Interviewer: The target is a DNA-binding protein, or possibly one domain of it, and the site mixes oily and polar side chains across helices and loops. How does a nanobody cover the oily ones without stranding the polar ones away from water?

The target sequence is: MHSPCRSRAMVAVLNPLALTERLRVPDRTILSPSAMAGLLDLSQQELAELAGVHRNSLRVHPESPRVQDLLRNLSRLLVAMAQIQPDERQLVFHLKNTPIPAFEFATLLEVVKQGRTDDALTYLRTVAAGAAG

The starting nanobody is: QVQLQESGGGLVQAGGSLRLSCAASGITISDYFIAWYRQTPGKQRERIAIIFSPDKIKYVDSVKGRFTISRDDAKNTMYLQMNSLIPEDTAVYYCNLQGMDGVFGPFFWGRGTQVTVSS

In silico complex, binder last:
Amino acid sequence: MHSPCRSRAMVAVLNPLALTERLRVPDRTILSPSAMAGLLDLSQQELAELAGVHRNSLRVHPESPRVQDLLRNLSRLLVAMAQIQPDERQLVFHLKNTPIPAFEFATLLEVVKQGRTDDALTYLRTVAAGAAG
Amino acid sequence: QVQLQESGGGLVQAGGSLRLSCAASGITISDYFIAWYRQTPGKQRERIAIIFSPDKIKYVDSVKGRFTISRDDAKNTMYLQMNSLIPEDTAVYYCNLQGMDGVFGPFFWGRGTQVTVSS
Repeated sequence: MHSPCRSRAMVAVLNPLALTERLRVPDRTILSPSAMAGLLDLSQQELAELAGVHRNSLRVHPESPRVQDLLRNLSRLLVAMAQIQPDERQLVFHLKNTPIPAFEFATLLEVVKQGRTDDALTYLRTVAAGAAG
Repeated sequence: QVQLQESGGGLVQAGGSLRLSCAASGITISDYFIAWYRQTPGKQRERIAIIFSPDKIKYVDSVKGRFTISRDDAKNTMYLQMNSLIPEDTAVYYCNLQGMDGVFGPFFWGRGTQVTVSS
């Protein structure tokens, strides 16, 4: 979200089935750090901190296990969130901004930074089950 | 319809103070987390203050001790008291409400108000 939410209708839906192709480096089988940063409106420095690498490593070694593990974990999280909230702008806002009391008011992005992606996915499953009630 | 309207922005000399207000209509702010964000051209919007509950308030380091977020639920209005202003505080300031229902509650933005701090 680069600017205030406009009053016009939300137009972008995050499609879980197409997400991997959207994020893939052209002509390779790895995920693109820059495509993920663009989707999430993150700087290269912020994405590097999430991966636990120097910013230059994203450019020079995007294929490294640490970088690719992070990108896969973020993809899993995005897919899970999209099952409940497919609007891309709302999904990205909540990922980055919404404090979650069960995680001591951390955002889901902060939970991923802590290396706790599976906890975040479990939380989302619980939210989905509770939303049915 | 929900509307958030900021006021109190403007031009101020460094070292000065401003108090921003954000009046809400169509919504009751006591049901939400309330926050202030700011944005400079070419940068991402940054959350600078948030009230989770009366006893849990967080600030970014750059404004701690200088800015105070508050609310008056009876007037359905939130505030940002800005003291000891410096030119780096120049930005558009936005109020924000976030639902307490976790990652999928509604959220709302104000229109923004310009604050310009001259040296």

Designer: That depends on side-chain shape as well as chemistry. Nothing here is measured: both the structures and the effects on binding are computed. Numbering runs sequentially along each chain, without an antibody scheme. The starting nanobody has no reliable placement on the target.

Interviewer: Should I expect G102P, in the binder's CDR3 loop, to leave binding intact or change it?

Designer: Change it, for the worse, in the prediction. Proline restricts a backbone that glycine leaves flexible, which may matter, but neither design has a dependable pose to check that against.

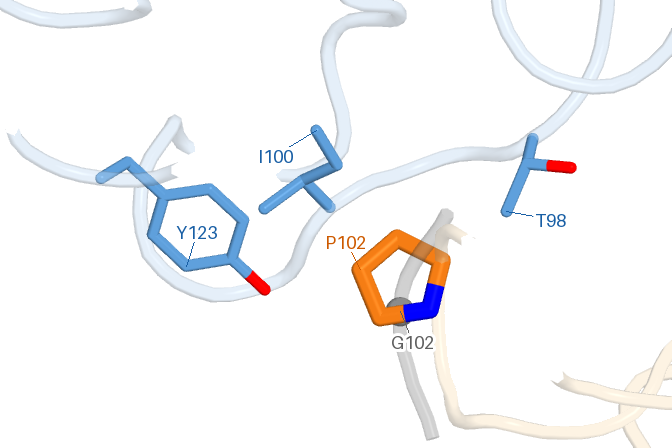
G102P near target T98, I100 and Y123, with the old side chain gray, the new one orange and target residues blue. Here and below, any dashes link polar atoms that lie close in one sampled model; the description keeps to bonds found in a majority of the models.

Interviewer: Does the F33M/V103I/G105M/F107V variant hold onto the target as well as the start?

Designer: Yes, about as well, by prediction. Position 33 is in CDR1 and the others are in CDR3. All the new side chains are nonpolar, the placement stays uncertain, and individual effects could be cancelling. We keep the start.

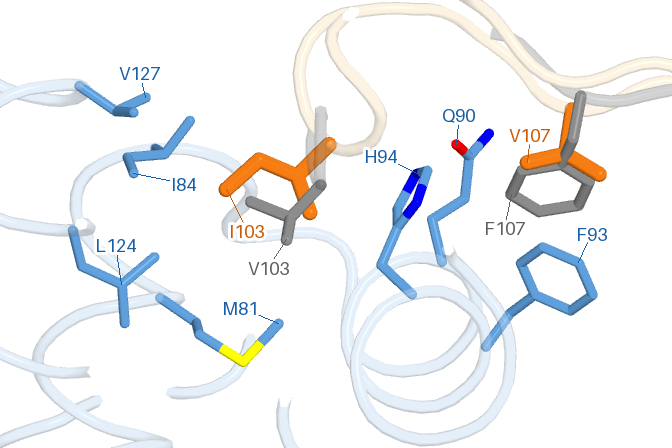
V103I and F107V with target M81, I84, Q90, F93, H94, L124 and V127.

Interviewer: I'm deciding whether to order F52K. Does it bind better or worse?

Designer: Worse; predicted binding drops. This CDR2 position trades an aromatic ring for a positive charge, which would be costly to bury, though the pose is too doubtful to show burial.

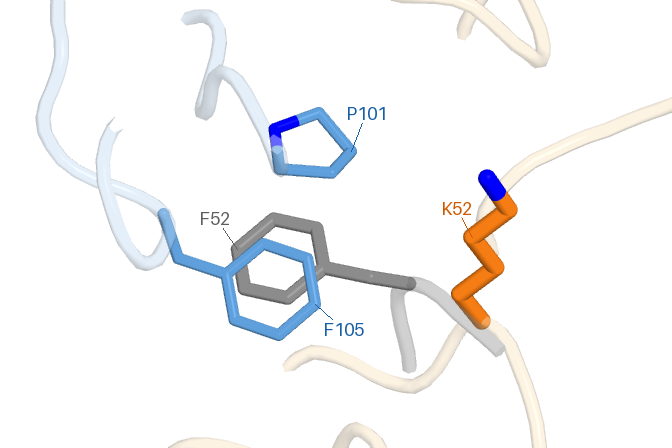
F52K with target P101 and F105, the old binder laid onto the new pose.

Interviewer: Would N96T change binding?

Designer: Yes, it is predicted to weaken it. An amide at the base of CDR3 becomes a branched alcohol, and there are no trustworthy contacts to explain the loss.

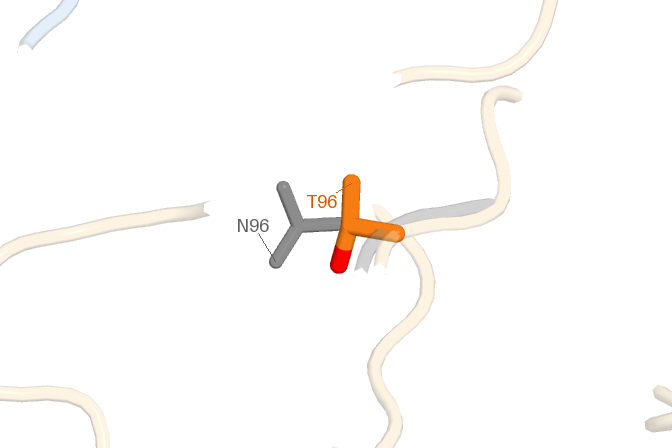
N96T, the old binder laid onto the new pose, with no target residue close enough to draw.

Interviewer: Does I50L, in CDR2, hold on as well as the start?

Designer: Yes, the modelled hold is about the same. Leucine moves a branch without changing the size of the side chain. The nanobody still finds no clear seat, so the start stays.

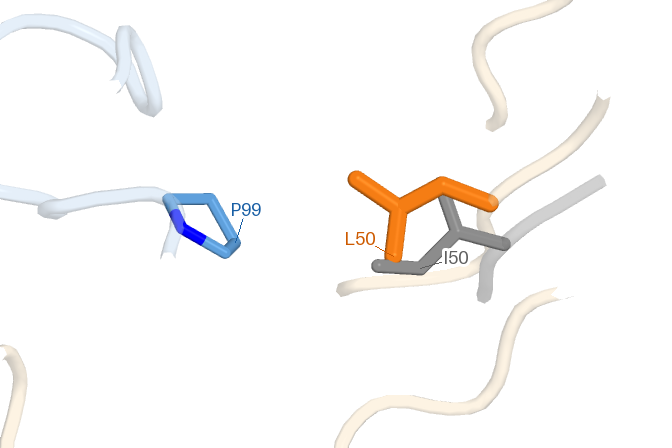
I50L with target P99.

Interviewer: Is F107G a better or worse binder?

Designer: Worse, as computed. Glycine removes the ring and loosens CDR3. Either could hurt, but the uncertain structures cannot distinguish them.

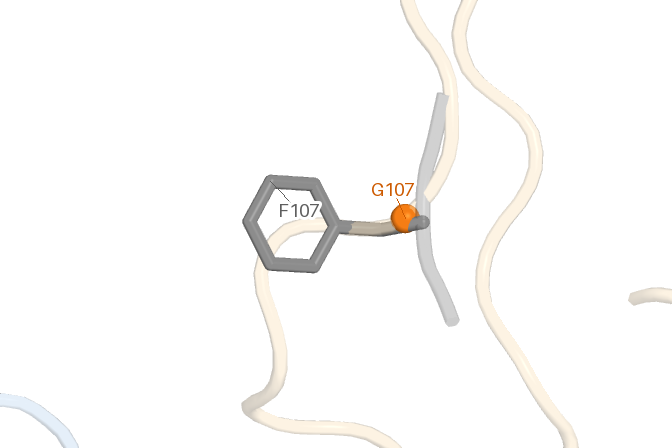
F107G, the old binder laid onto the new pose, with no target residue close enough to draw.

Interviewer: What should I expect from K56I/N96I/Q98R/F107Y?

Designer: A predicted change for the worse. CDR2 loses a positive charge, while CDR3 gains one, along with an oily side chain and a hydroxyl. With the pose unresolved, no single substitution can be blamed.

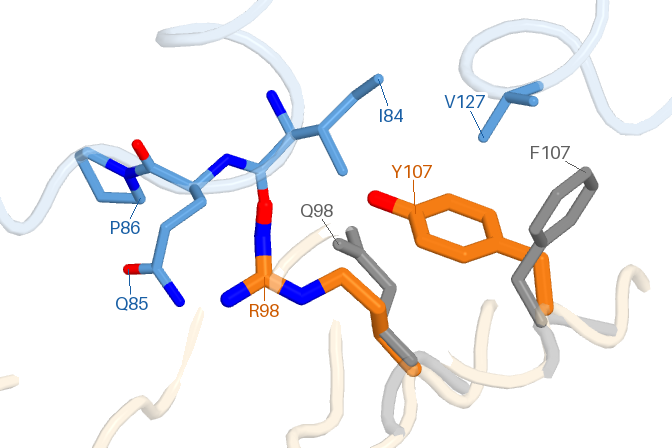
F107Y and Q98R with target I84, Q85, P86 and V127, the old binder laid onto the new pose.

Interviewer: Does I50K/F52L/N96L/F107P keep its hold?

Designer: No, it is expected to hold less well. CDR2 gains a charge and loses a ring, and CDR3 gains a leucine and a rigid proline. The docking is again unreliable, and their effects cannot be separated.

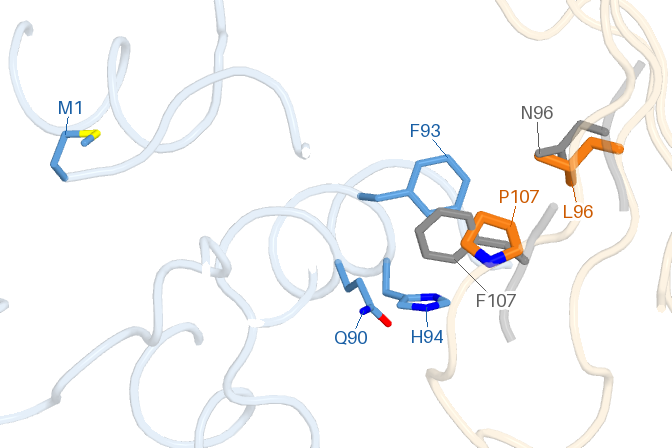
F107P and N96L with target M1, Q90, F93 and H94.

Interviewer: If I order F107W, do I get better or worse binding?

Designer: Worse, the prediction says. Tryptophan offers a larger aromatic surface but also needs more room. No credible pose shows whether crowding is the cause, and the start remains the best design so far.

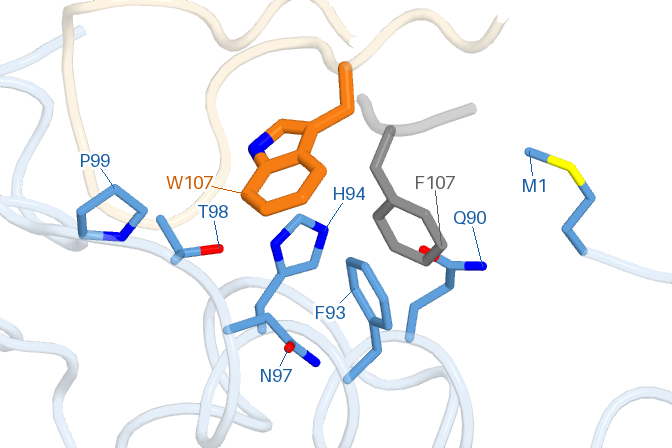
F107W with target M1, Q90, F93, H94, N97, T98 and P99.

Interviewer: Should I expect F52L alone to leave binding intact or change it?

Designer: Change it, greatly for the better, in the prediction. The nanobody now takes a definite position, with its L52 resting against P99 and F105 in a target loop. Proline and phenylalanine both offer hydrocarbon faces. I infer that leucine fits them more easily than a broad ring does, while avoiding lysine's charge. The earlier combination containing F52L suggests that other substitutions can mask the benefit. This becomes the best design so far.

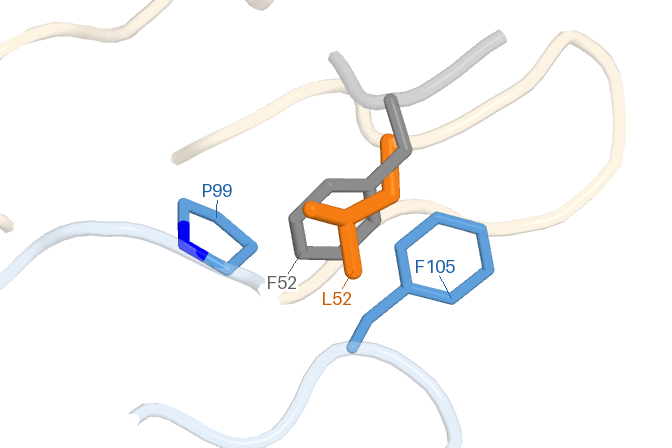
F52L with target P99 and F105.

Interviewer: On that background, does I50L hold on as well?

Designer: No, its modelled hold is far weaker. The binder's I50 only grazes target P99, while leucine sits more fully against it, so added contact does not explain the result. Perhaps the shifted branch disturbs the fit around L52, something that would not show in the unplaced starting design. I50 stays.

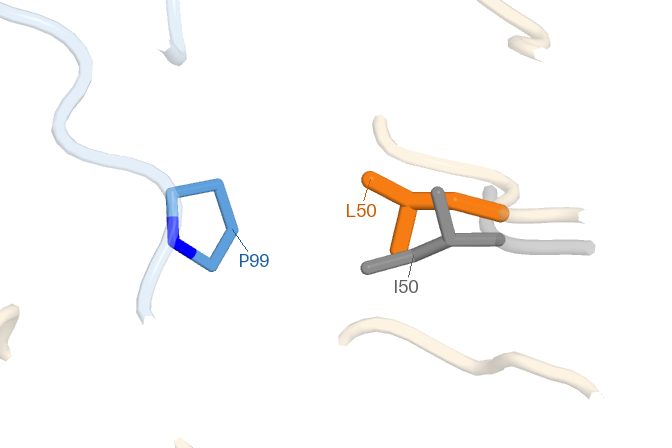
I50L with target P99.

Interviewer: Does G105A, in CDR3, bind better or worse than the best design so far?

Designer: Better; predicted binding improves, and we carry it forward. The glycine backbone hydrogen-bonds to target H94, whereas alanine only brushes that residue. Nearby contacts rearrange. The binder's Y37 gives up a hydrogen bond to target N97 and leans on target F93, its Q98 moves from F93 to target P99, its V103 gains target I100, and its F107 leaves target Q90. Alanine may steady the loop, but these exchanges give no clear cause.

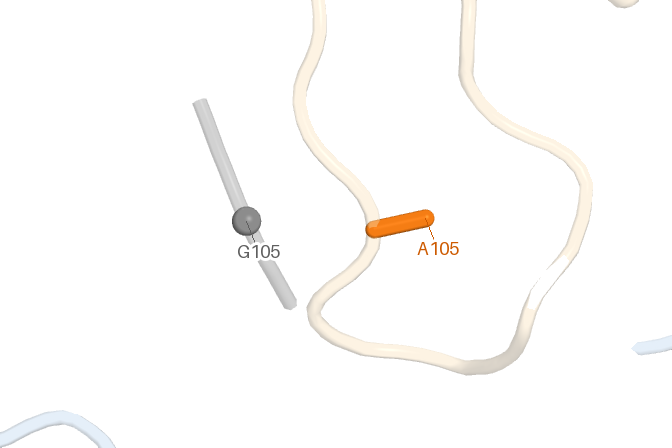
G105A, with no target residue close enough to draw.

Interviewer: Would the binder's F104D change binding?

Designer: Yes, for the worse, as computed. This CDR3 phenylalanine lies against target M81, I84, Q85, H94, L124 and V127, a largely oily patch. Aspartate keeps I84 and hydrogen-bonds to Q85, but loses the rest. The binder's V103 picks up target M81 and its Y37 regains the bond to target N97, while its Q44 loses a bond to target K96. The new contacts probably do not repay the lost nonpolar cover, and we keep the phenylalanine.

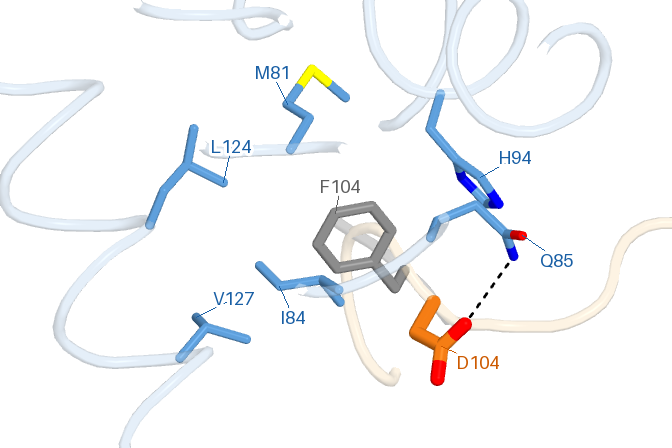
F104D with target M81, I84, Q85, H94, L124 and V127.

Interviewer: Does F33Y/S53T/F104D/F107Y hold on as well as the best design so far?

Designer: Yes, and even better, by prediction, so all of these are carried forward. The binder's Y33 covers target P99 and F105, as phenylalanine did. In CDR2, threonine's extra methyl may be what lets T53 reach target F105, where serine made no lasting contact. The binder's Y107 keeps target F93 and H94 and adds Q90, a suitable mix for a ring with a polar tip. D104 makes the same trade as before. Since it hurts alone, the other substitutions apparently compensate, though none can be credited individually.

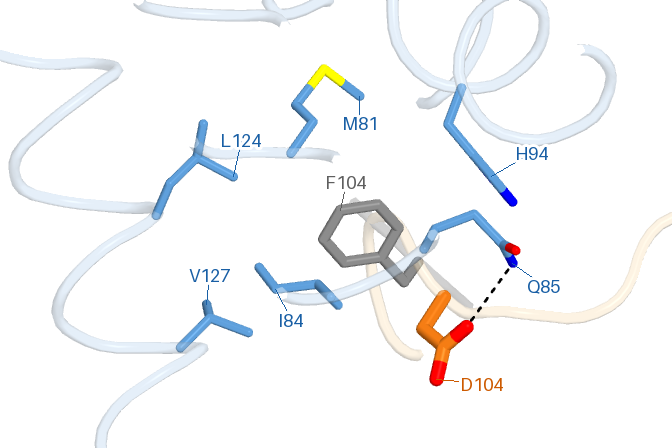
F104D with target M81, I84, Q85, H94, L124 and V127.

Interviewer: Would going back with A105G now be better or worse?

Designer: Neither; predicted binding is about the same. In this background both residues hydrogen-bond to target H94 through the backbone, which needs no side chain. With glycine, the binder's Q44 gains target L42, but its T53 loses target F105 and its V103 loses target H94 and L124. Alanine's earlier advantage seems to depend on its surroundings. We keep it.

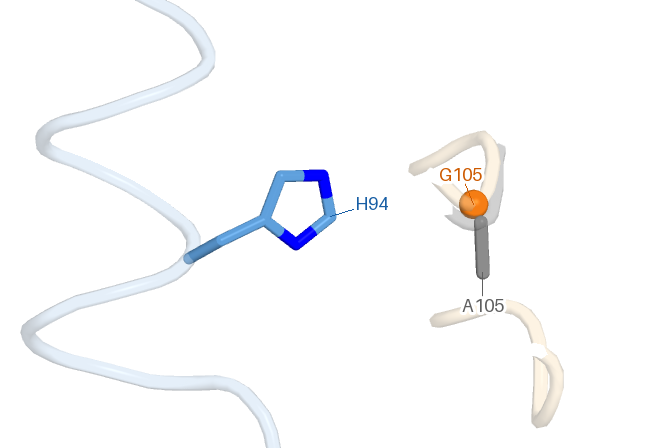
A105G with target H94.

Interviewer: Should I expect K58W, in CDR2, to leave binding intact?

Designer: No, expect a large change for the worse in the computed binding. The lysine lightly touches target E104, F105 and A106. With tryptophan the nanobody adopts a different pose, and W58 hydrogen-bonds to the backbone of target A132 and lies against G133, at the end of the chain. The bulky ring may not fit the original arrangement, or the lysine's charge may be useful near E104. K58 stays.

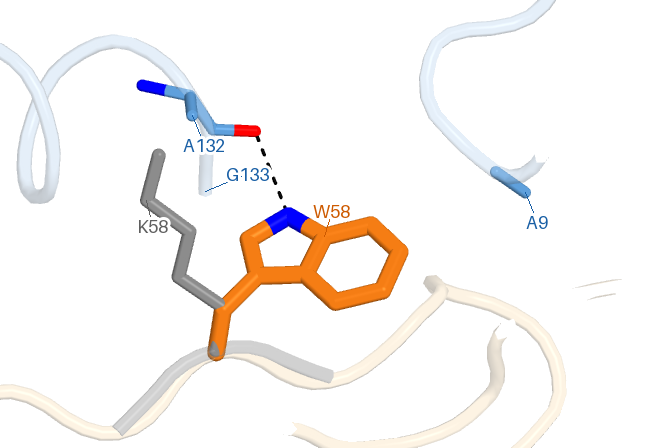
K58W with target A9, A132 and G133, the old binder laid onto the new pose.

Interviewer: Does Y33M/T53A/G102D/Y107A still hold on?

Designer: Far less well, in the prediction, and the reliable pose disappears. The substitutions remove the ring over target P99 and F105, trim the threonine beside F105, and remove the ring over target Q90, F93 and H94. They also put a charge where the binder's G102 skims target H94, T98 and Y123. Any of these could contribute, and none is kept.

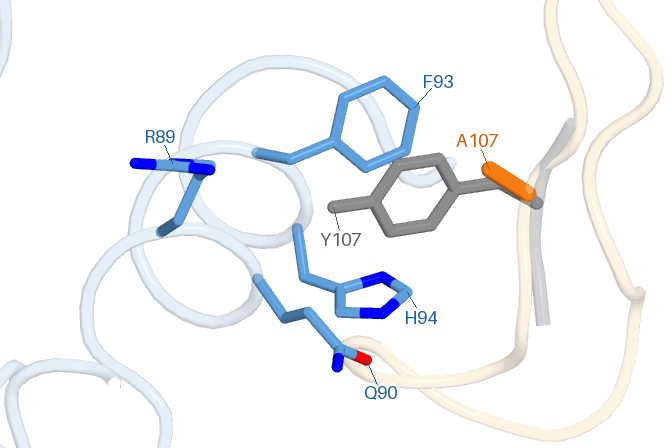
Y107A with target R89, Q90, F93 and H94, the variant laid onto the earlier design's pose.

Interviewer: I'm considering Y107R. Better or worse?

Designer: Much worse; predicted binding falls sharply. Arginine hydrogen-bonds to target Q90 and H94, which tyrosine lay against, and still touches target F93. However, the binder's Q98 loses F93, and its V103 loses target M81 and L124. I infer that a flexible, charged side chain supports CDR3 less well than the ring, despite its hydrogen bonds.

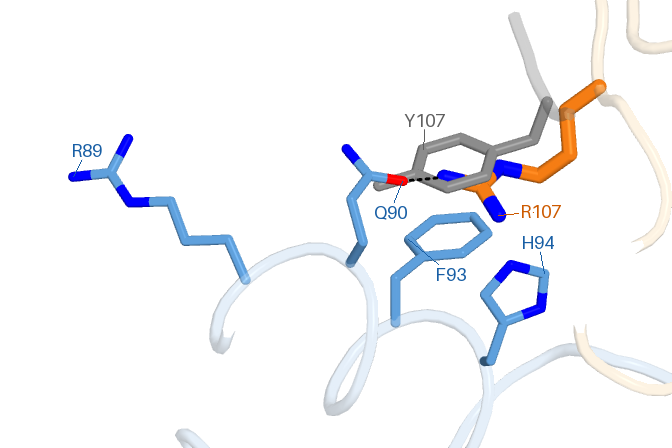
Y107R with target R89, Q90, F93 and H94.

Interviewer: Which design comes out best overall?

Designer: The one carrying F33Y/F52L/S53T/F104D/G105A/F107Y. Its modelled interface is confident, and its predicted binding is far better than the start's.

Its sequence is: QVQLQESGGGLVQAGGSLRLSCAASGITISDYYIAWYRQTPGKQRERIAIILTPDKIKYVDSVKGRFTISRDDAKNTMYLQMNSLIPEDTAVYYCNLQGMDGVDAPYFWGRGTQVTVSS

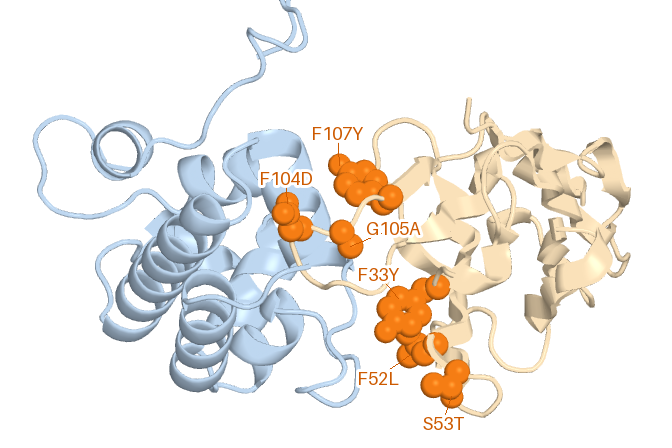
The whole final complex, with the target pale blue, the binder pale orange and side chains that differ from the start as orange spheres.

Interviewer: So what does this target want from a binder?

Designer: The predictions favor covering the target's P99 and F105 with closely fitted side chains: leucine at binder position 52, the clearest single gain, alongside a ring at 33 and threonine at 53, with K56 also against F105.

On the target's helices, they favor a nonpolar residue like the binder's V103 against M81, I84, H94 and L124, and a ring like its Y107 over Q90, F93 and H94. The binder's Q98 and W109 also meet F93. Glycine or alanine serves at binder position 105, where the backbone bonds to target H94. Aspartate at binder position 104 bonds to target Q85, but alone it is predicted to be inferior to phenylalanine. The framework adds hydrogen bonds, from Y37 and R47 to target N97 and from Q44 to the backbone of target D41.

In the binder, the predictions argue against lysine at 52, leucine at 50 beside L52, tryptophan at 58, arginine at 107, and stripping several contact side chains at once. They favor a good overall fit, which an added contact or hydrogen bond does not guarantee.